The target is subunit E of NADH-quinone oxidoreductase, respiratory complex I, from Pseudomonadota. The site spans helices, strands and the loops between them, and mixes hydrophobic and charged side chains.

Target sequence, possibly a single domain of the protein: MSTLLSKEIKLEIDHWIKKYPKDKAQSALLPALHIIQNHSQYNYITKQDMRELAAYLDIPEVSVEAVATFYSMYNLKKTGVNQIGVCTNISCMLRGSEQIMEHIEKKLKINVNQTTSDGNFTLKEVECLGACVGAPMLHINDQYYENLTLTKVDNLLEEFKKNHANK

The starting design is an 85-residue minibinder that faces the site with its first and third helices.

Starting sequence: SNRIEAFRDYLGRRALAIVMGDYSEDQTRERIESLAQAAREFVEELEAEAEAAGDEAAREEVEEFRQESPEQFAPLFEIAMAIFQ

In silico complex, binder last:
Amino acid sequence: MSTLLSKEIKLEIDHWIKKYPKDKAQSALLPALHIIQNHSQYNYITKQDMRELAAYLDIPEVSVEAVATFYSMYNLKKTGVNQIGVCTNISCMLRGSEQIMEHIEKKLKINVNQTTSDGNFTLKEVECLGACVGAPMLHINDQYYENLTLTKVDNLLEEFKKNHANK
Amino acid sequence: SNRIEAFRDYLGRRALAIVMGDYSEDQTRERIESLAQAAREFVEELEAEAEAAGDEAAREEVEEFRQESPEQFAPLFEIAMAIFQ
């Protein structure tokens, strides 16, 4: 269900709005959308959220939607509690990222862009420009993990399974 | 394509880190400019690949991304302008 922006969310967004001149409130869109997504139960932004944010910032709803759709870290549909992004650019593929991706797909029984049935993980491909030295690499939410082996991946998945209960 | 979507993820994560980071005005401006340059280089790389492959669909997708990019960087440039008088 869409909700009105809570008092807590509005206070956090106000910090960023106040950082900019009043006629530049749209500059707060990136942190505002991030705040909304992080406070949501399933880590995503609804159309109602975008409508309410547009009203709050006094900008067109289409402008909010354009930003939310342009940057792919904003989820517009329900996603897992934990986001796994595996880097699959050419340099990472040469260092075994395909094997890492295949292992995760097999272990979690999902494909790229799918969410596990228990709602714990969503799997994505990402770019890691300039991070070739650390390949194979992935991120889970905002944390990066480099020089992956299949054993390291299994340990990470197990660690984040235990955190599933917090949501 | 997967590469463009993955790059949109990268752009968003980097832009957010810059905006929400504890950086000076000069550091923020430098990082925003560097990110914009990375986006331009990415577009040039994709254009070259689409031309080399003769892939009209890929060329059109890259052009759409190019058309959207200035609007998406405008908020970041407003951050730099607001700090600098």
């Amino acid at each position: 269900m869409s909700t009105l922006l809570s008092k807590e969310i509005k206070l956090e967004i106000d910090h960023w709005i106040k950082k900019y001149p009043k006629d530049k409130a749209q500059s707060a869109l990136l942190p505002a959308l991030h705040i909304i997504q992080n406070h949501s139960q399933y880590n995503y932004i609804t159309k109602q959220d975008m409508r309410e944010l547009a009203a709050y910032l006094d900008i067109p709803e289409v402008s909010v939607e354009a930003v939310a759709t342009f940057y792919s870290m904003y989820n517009l549909k329900k996603t897992g509690v934990n986001q796994i992004g595996v880097c699959t650019n050419i340099s990472c593929m040469l260092r075994g990222s395909e094997q890492i991706m295949e292992h995760i797909e097999k272990k979690l029984k999902i494909n790229v862009n799918q969410t596990t049935s228990d709602g714990n993980f969503t799997l994505k491909e990402v770019e890691c420009l300039g991070a070739c030295v650390g390949a194979p690499m992935l991120h889970i939410n905002d944390q990066y993990y480099e020089n992956l082996t299949l054993t390291k991946v299994d340990n990470l998945l197990e660690e984040f399974k235990k955190n599933h209960a917090n949501k | 394509s997967n590469r463009i979507e993955a790059f949109r993820d990268y752009l968003g994560r980097r832009a957010l880190a810059i905006v929400m980071g504890d950086y000076s005005e000069d550091q923020t401006r430098e990082r925003i400019e560097s990110l914009a340059q990375a986006a331009r280089e990415f577009v040039e790389e994709l254009e070259a690949e689409a031309e080399a492959a003769g892939d009209e669909a890929a060329r059109e997708e890259v052009e759409e991304f190019r058309q959207e990019s200035p609007e998406q960087f405008a908020p970041l440039f407003e951050i730099a302008m607001a700090i600098f008088q």

None of these binders has been made or assayed, so all structures and effects on binding are predictions. Each mutant is compared with the parent sequence, the best design up to that point, and replacements always refer to the binder.

R3Y/A15I, both in helix 1, is predicted to weaken binding. Position 3 only grazes target E127 as either arginine or tyrosine. I15 loses the light contact that alanine makes with target L30, while binder L76 gains one with target Y71. These small shifts do not clearly explain the loss.

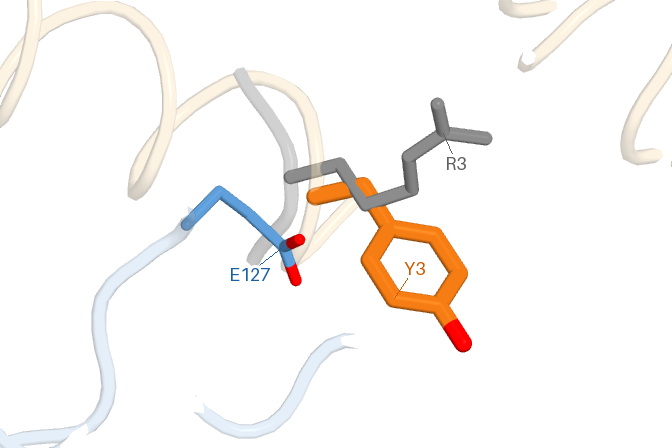
R3Y beside target E127, with the old side chain in gray, the new one in orange and target residues in blue. Here and below, any dashes link polar atoms that lie close in one sampled model; a bond that most other predictions lack is treated as absent in the text.

D9E/Q72T gives a predicted loss. In helix 1, the longer E9 keeps the salt bridge to target K124, reaches V126 and hydrogen bonds to the M73 backbone. In helix 3, T72 stays against target F70 but lacks the backbone hydrogen bond to Y71. Either replacement could be responsible, despite the added contacts at position 9.

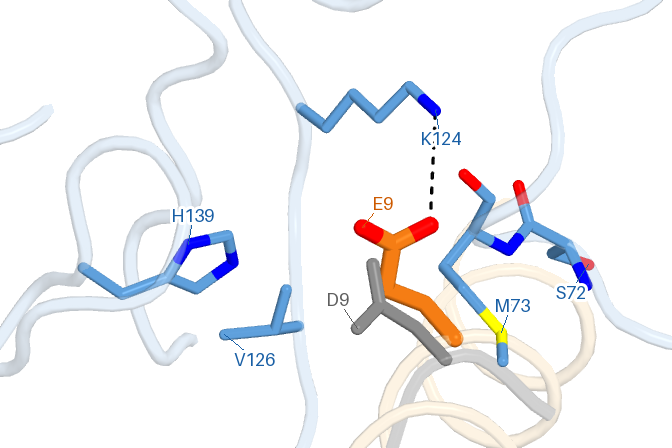
D9E with target S72, M73, K124, V126 and H139.

L16E/I79V is predicted to diminish binding sharply, and the mutant has no reliable pose. In the parent sequence, L16 of helix 1 rests on target L30 and H34, and I79 of helix 3 on target Y20. A carboxylate probably suits the largely nonpolar patch at L30 poorly, although shortening residue 79 may also contribute.

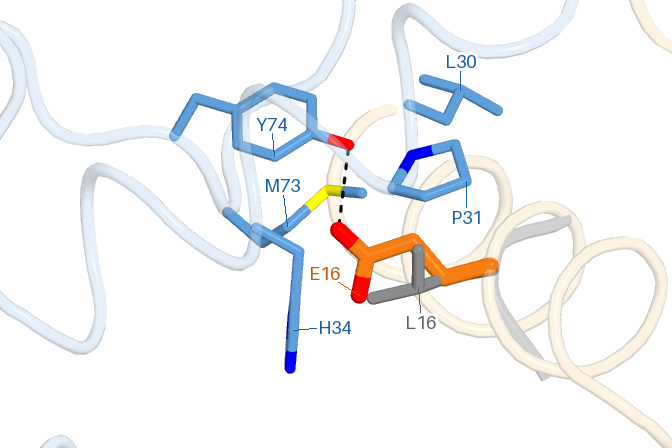
L16E among target L30, P31, H34, M73 and Y74.

With R8L/A15R, the modelled interaction gets weaker and the binder's placement becomes uncertain. R8 in helix 1 lies against target F70 and hydrogen bonds to its backbone, which a leucine side chain cannot do. The other replacement brings a long, charged group close to target L30, and the two effects cannot be separated.

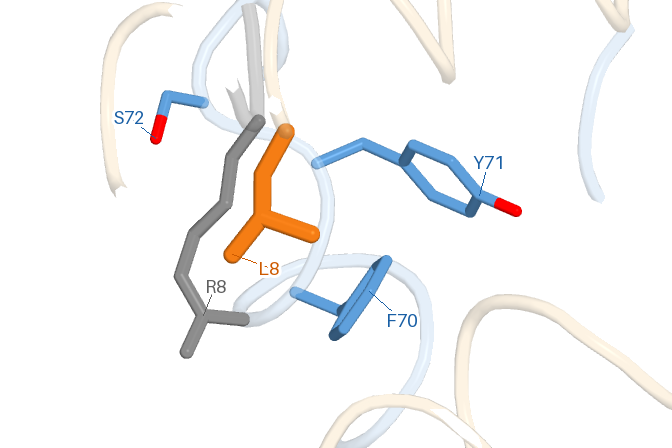
R8L, laid onto the earlier design's pose, with target F70, Y71 and S72.

A large predicted loss follows from R3K/D9L/R13E, all in helix 1. Binder R3 is peripheral, but D9 and R13 form salt bridges with target K124 and D142, respectively, and both touch M73. The mutant removes one charge and reverses the other, plausibly causing repulsion from D142, though no dependable pose is available to confirm this.

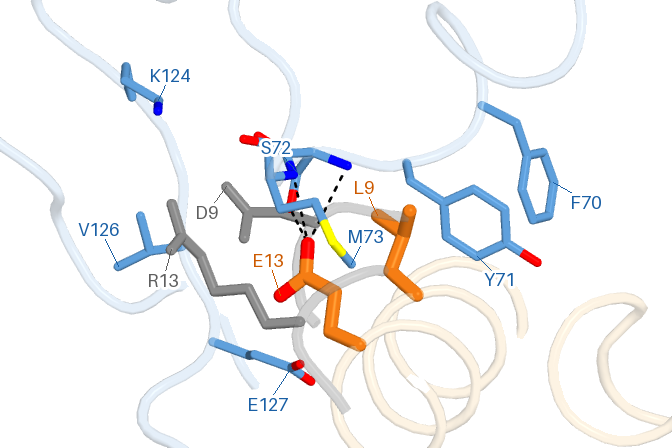
R13E and D9L with target F70, Y71, S72, M73, K124, V126 and E127.

N2S/L76E is predicted to be neutral. At the start of helix 1, serine gives up the hydrogen bond from N2 to target E125. In helix 3, E76 trades a marginal contact with target L30 for a hydrogen bond to Y71. The changes may offset each other or both matter little, and neither is kept.

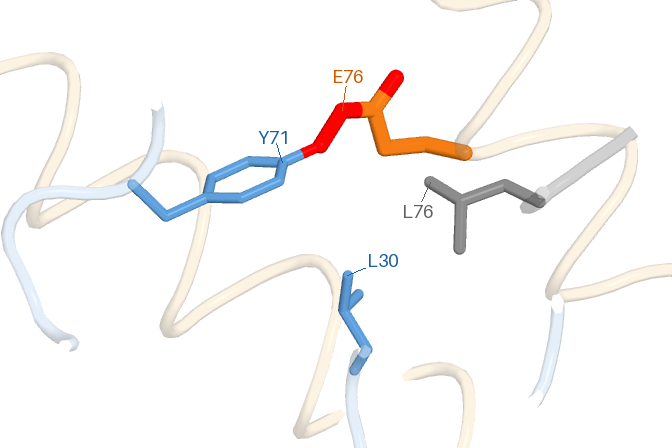
L76E near target L30 and Y71.

L16I/F65W/Q72V is predicted to be deleterious, and its binding mode is unresolved. In the parent sequence, L16 meets target L30 and H34, while F65 and Q72 of helix 3 both contact target F70. All three new side chains are hydrophobic, so shape may be the difficulty: isoleucine and valine branch close to the backbone, and tryptophan needs more room than phenylalanine.

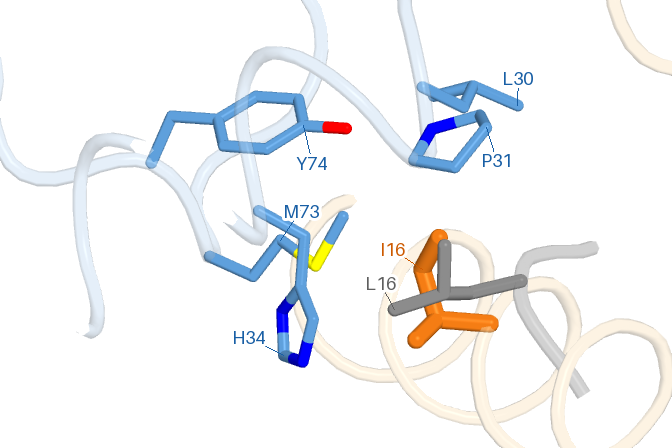
L16I with target L30, P31, H34, M73 and Y74.

For R3L/A6F/E78L, the predicted loss is large, with no trustworthy model of the complex. The small A6 in helix 1 sits against target V126 and E127, where a phenyl ring may not fit. The mutant also removes the salt bridge between E78 in helix 3 and target K24, along with the charge at position 3 near target E127.

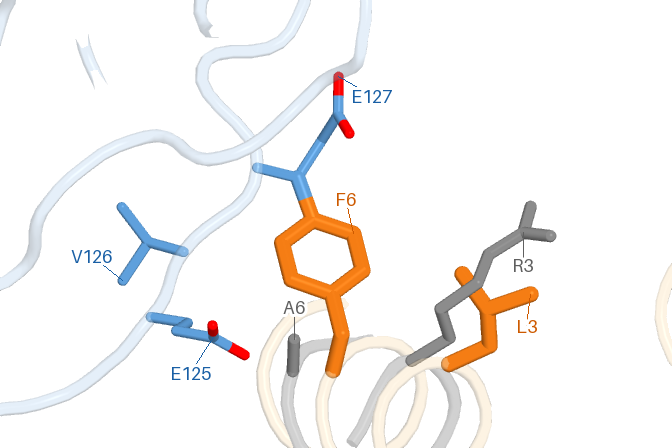
A6F and R3L beside target E125, V126 and E127.

A15V/V19M is predicted to diminish binding. Both helix 1 residues make firmer contact than before, V15 with target L30 and M19 with target P31, but the neighboring binder M20 loses target H34. Extra bulk may disturb the fit here, and every mutant that enlarges A15 fares worse, although none does so in isolation.

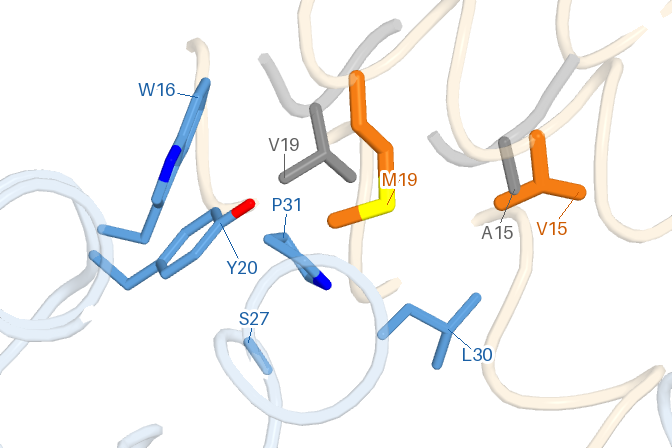
V19M and A15V with target W16, Y20, S27, L30 and P31.

R8K/Q72N/I79M is predicted to strengthen binding. K8 and N72 both remain against target F70, although the earlier hydrogen bonds to the backbone of target F70 and Y71 disappear. The flexible, unbranched M79 contacts target S27 instead of Y20, and binder A6 loses target E127. These contacts do not account for the gain or single out a replacement. The mutant becomes the parent sequence, with all three carried forward.

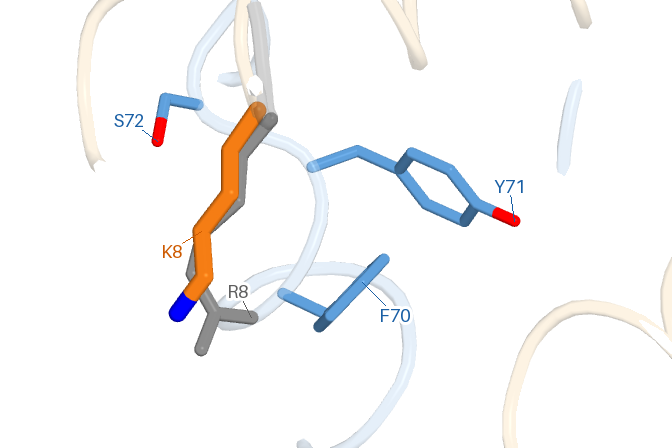
R8K beside target F70, Y71 and S72.

The modelled interaction gets much weaker with R13L/V19I/A82V, and no pose can be assigned with confidence. Leucine cannot form the salt bridge that R13 makes with target D142. The other replacements enlarge residues already in contact, V19 with target P31 and A82, in helix 3, with target Y20. Both mutants lacking R13 do badly, suggesting that arginine suits this position.

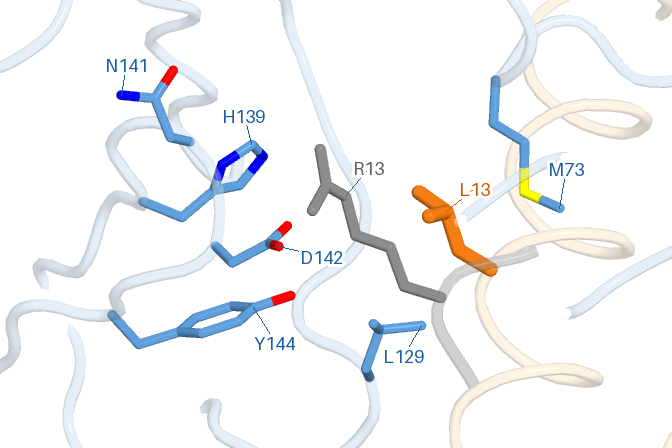
R13L with target M73, L129, H139, N141, D142 and Y144.

D9W/Q85E leaves predicted binding essentially unchanged. W9 loses the salt bridge to target K124 but retains S72 and M73 and extends to V126 and H139, so the broad ring may compensate for the missing charge pair. Binder A15 also gains target Y71, and A82 gains target K24. The C-terminal residue only brushes target P21 and K24 in either form. The parent sequence is retained.

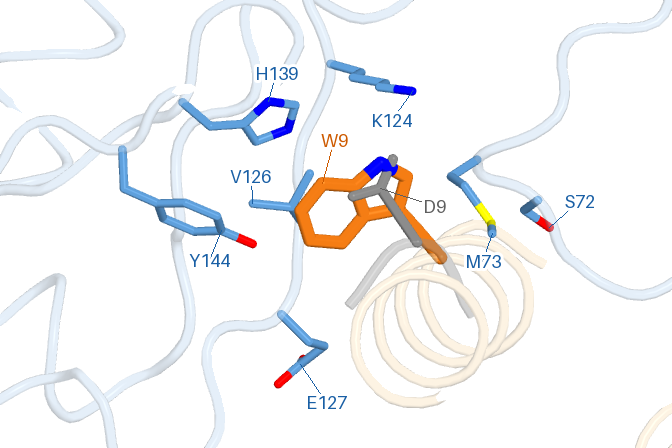
D9W among target S72, M73, K124, V126, E127, H139 and Y144.

A6D/F7W/A82I is predicted to be strongly deleterious. D6 hydrogen bonds to the backbone of target E127 but lies close to its like charge. Next to it in helix 1, W7 keeps target L129 and loses E127, while I82 spreads from target Y20 onto P21 and K24. Despite other new contacts along helix 3, binder L11 leaves target F70 and Y71 and the D9 salt bridge breaks, suggesting that helix 1 is less well seated.

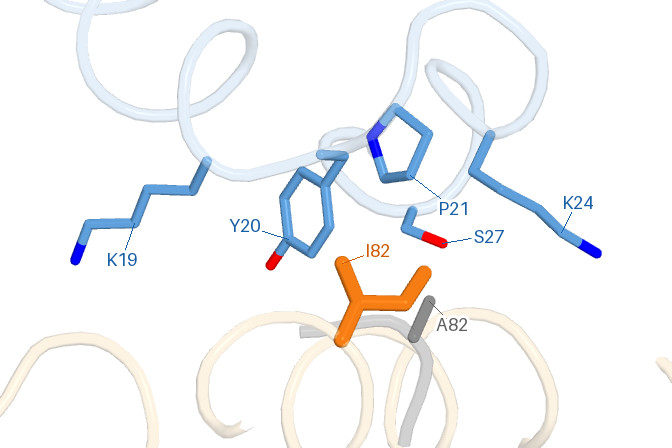
A82I with target K19, Y20, P21, K24 and S27.

A predicted loss accompanies Y10F/G12E in helix 1. F10 keeps target E127 and L129 and adds C128. Where glycine scarcely reaches the target, E12 presses against Y71, S72 and M73 and hydrogen bonds to the backbone of the latter two. Binder L16 and L76 gain contacts, but K8 loses target F70 and D9 loses target S72 and M73, so the glutamate may crowd its neighbors off this loop.

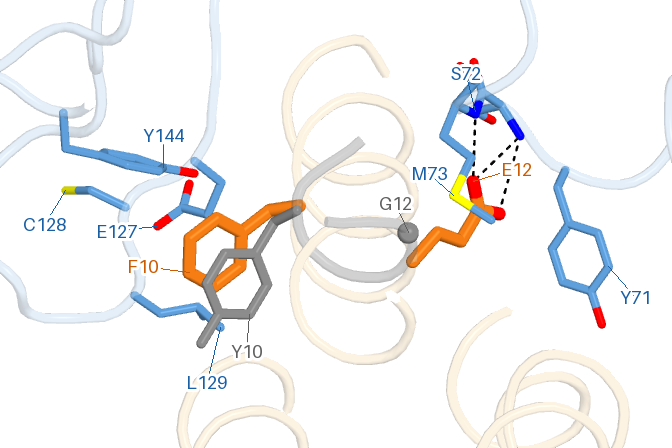
G12E and Y10F with target Y71, S72, M73, E127, C128, L129 and Y144.

K8R/F65Y/L76E is predicted to weaken binding greatly, leaving the pose undetermined. In the parent sequence, K8 and F65 both lie against target F70, and L76 is loosely adjacent to target L30 and Y71. R8 is present in the starting design and E76 in a neutral mutant, so the hydroxyl added at position 65 is a plausible cause, though the other two may behave differently in this background.

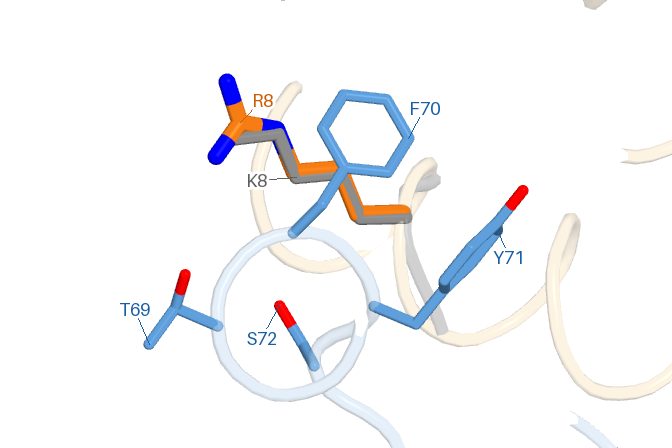
K8R with target T69, F70, Y71 and S72.

D9L/F42M produces a large predicted loss. L9 contacts target S72, M73 and V126 but cannot pair with K124, and position 42 in helix 2 moves from the edge of target E127 onto L129. Binder L11 again loses target F70 and Y71, and R13 loses target M73. Because the W9 mutant tolerates losing the same salt bridge, the wider disturbance of helix 1 seems the likelier explanation.

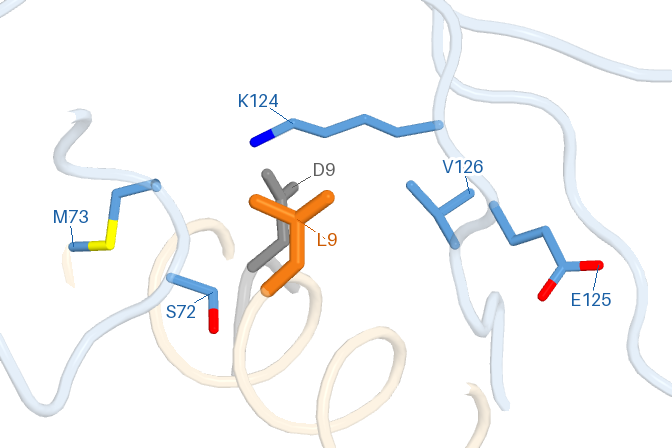
D9L with target S72, M73, K124, E125 and V126.

With F7L/N72V, the modelled interaction gets far weaker. The smaller L7 retains target L129 but not E127, while V72 stays on target F70 and restores the backbone hydrogen bond to Y71. Binder A6 and L16 gain contacts and V19 shifts from target P31 to W16, but L11 once more parts from target F70 and Y71. The restored hydrogen bond apparently cannot offset the altered packing.

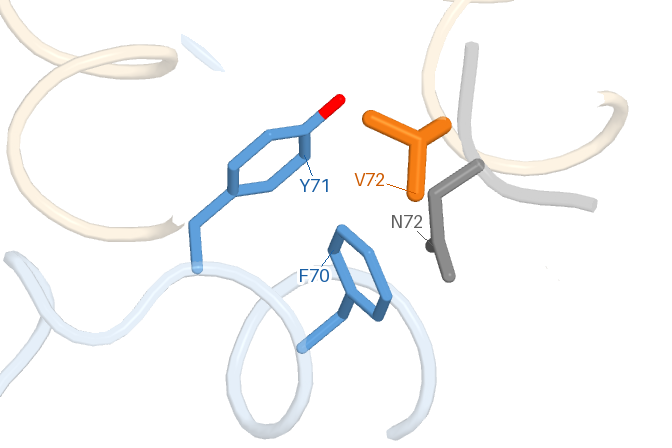
N72V beside target F70 and Y71.

N2H/P70E is predicted to boost binding substantially. H2 loses the hydrogen bond to target E125 and now only skims that residue, and binder position 70 has no persistent target contact before or after. Elsewhere, A15 gains target Y71, A82 gains target K24 and M20 loses target H34. The contacts do not explain so large a gain. Removing a proline from helix 3 may favor its bound shape, but that replacement is not tested alone. Both are carried forward.

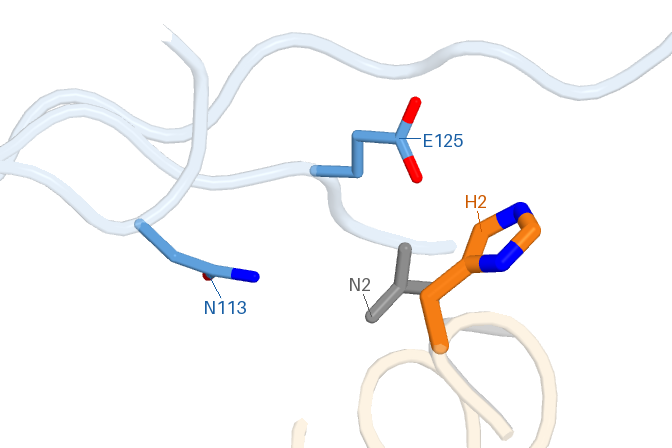
N2H near target N113 and E125.

This mutant is the best design overall. It differs from the start by N2H/R8K/P70E/Q72N/I79M, has a confidently modelled interface and is predicted to bind much more strongly.

Final sequence: SHRIEAFKDYLGRRALAIVMGDYSEDQTRERIESLAQAAREFVEELEAEAEAAGDEAAREEVEEFRQESEENFAPLFEMAMAIFQ

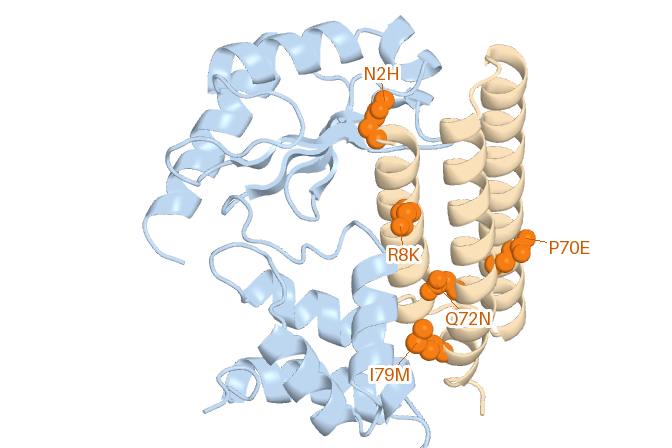
The final complex, with the target in pale blue, the binder in pale orange and side chains that differ from the start as orange spheres.

The predictions favor a binder that surrounds target F70 and Y71 with nonpolar surface, here from L11 and F65, supported by K8, A15, E68 and N72. Every mutant seen to lose the L11 contacts has a large predicted loss. On one side, aromatic F7 and Y10 cover target E127 and L129. On the other, L16, V19 and M20 fill the patch formed by target W16, L30, P31 and H34, while M79, A82 and I83 extend the interface toward target S27, K24 and Y20.

Among the polar positions, E5 hydrogen bonds to target S72, and arginine is favored at 13, where it ends up contacting target M73 and hydrogen bonding to H139 rather than pairing with D142. Position 9 accepts aspartate opposite target K124 or a broad tryptophan, whereas both leucine mutants fare badly. Small residues are preferred at 6, 12 and 15, and glutamate at binder position 70 with histidine at 2 outperforms proline with asparagine.

The predictions argue against acidic residues at 6, 13 and 16, valine or threonine at 72, and changes to the rings at 7 and 65. These preferences are tentative because every mutant combines replacements. Added contacts and hydrogen bonds are a poor guide by themselves, and the favored designs preserve the seating of helix 1 across the site.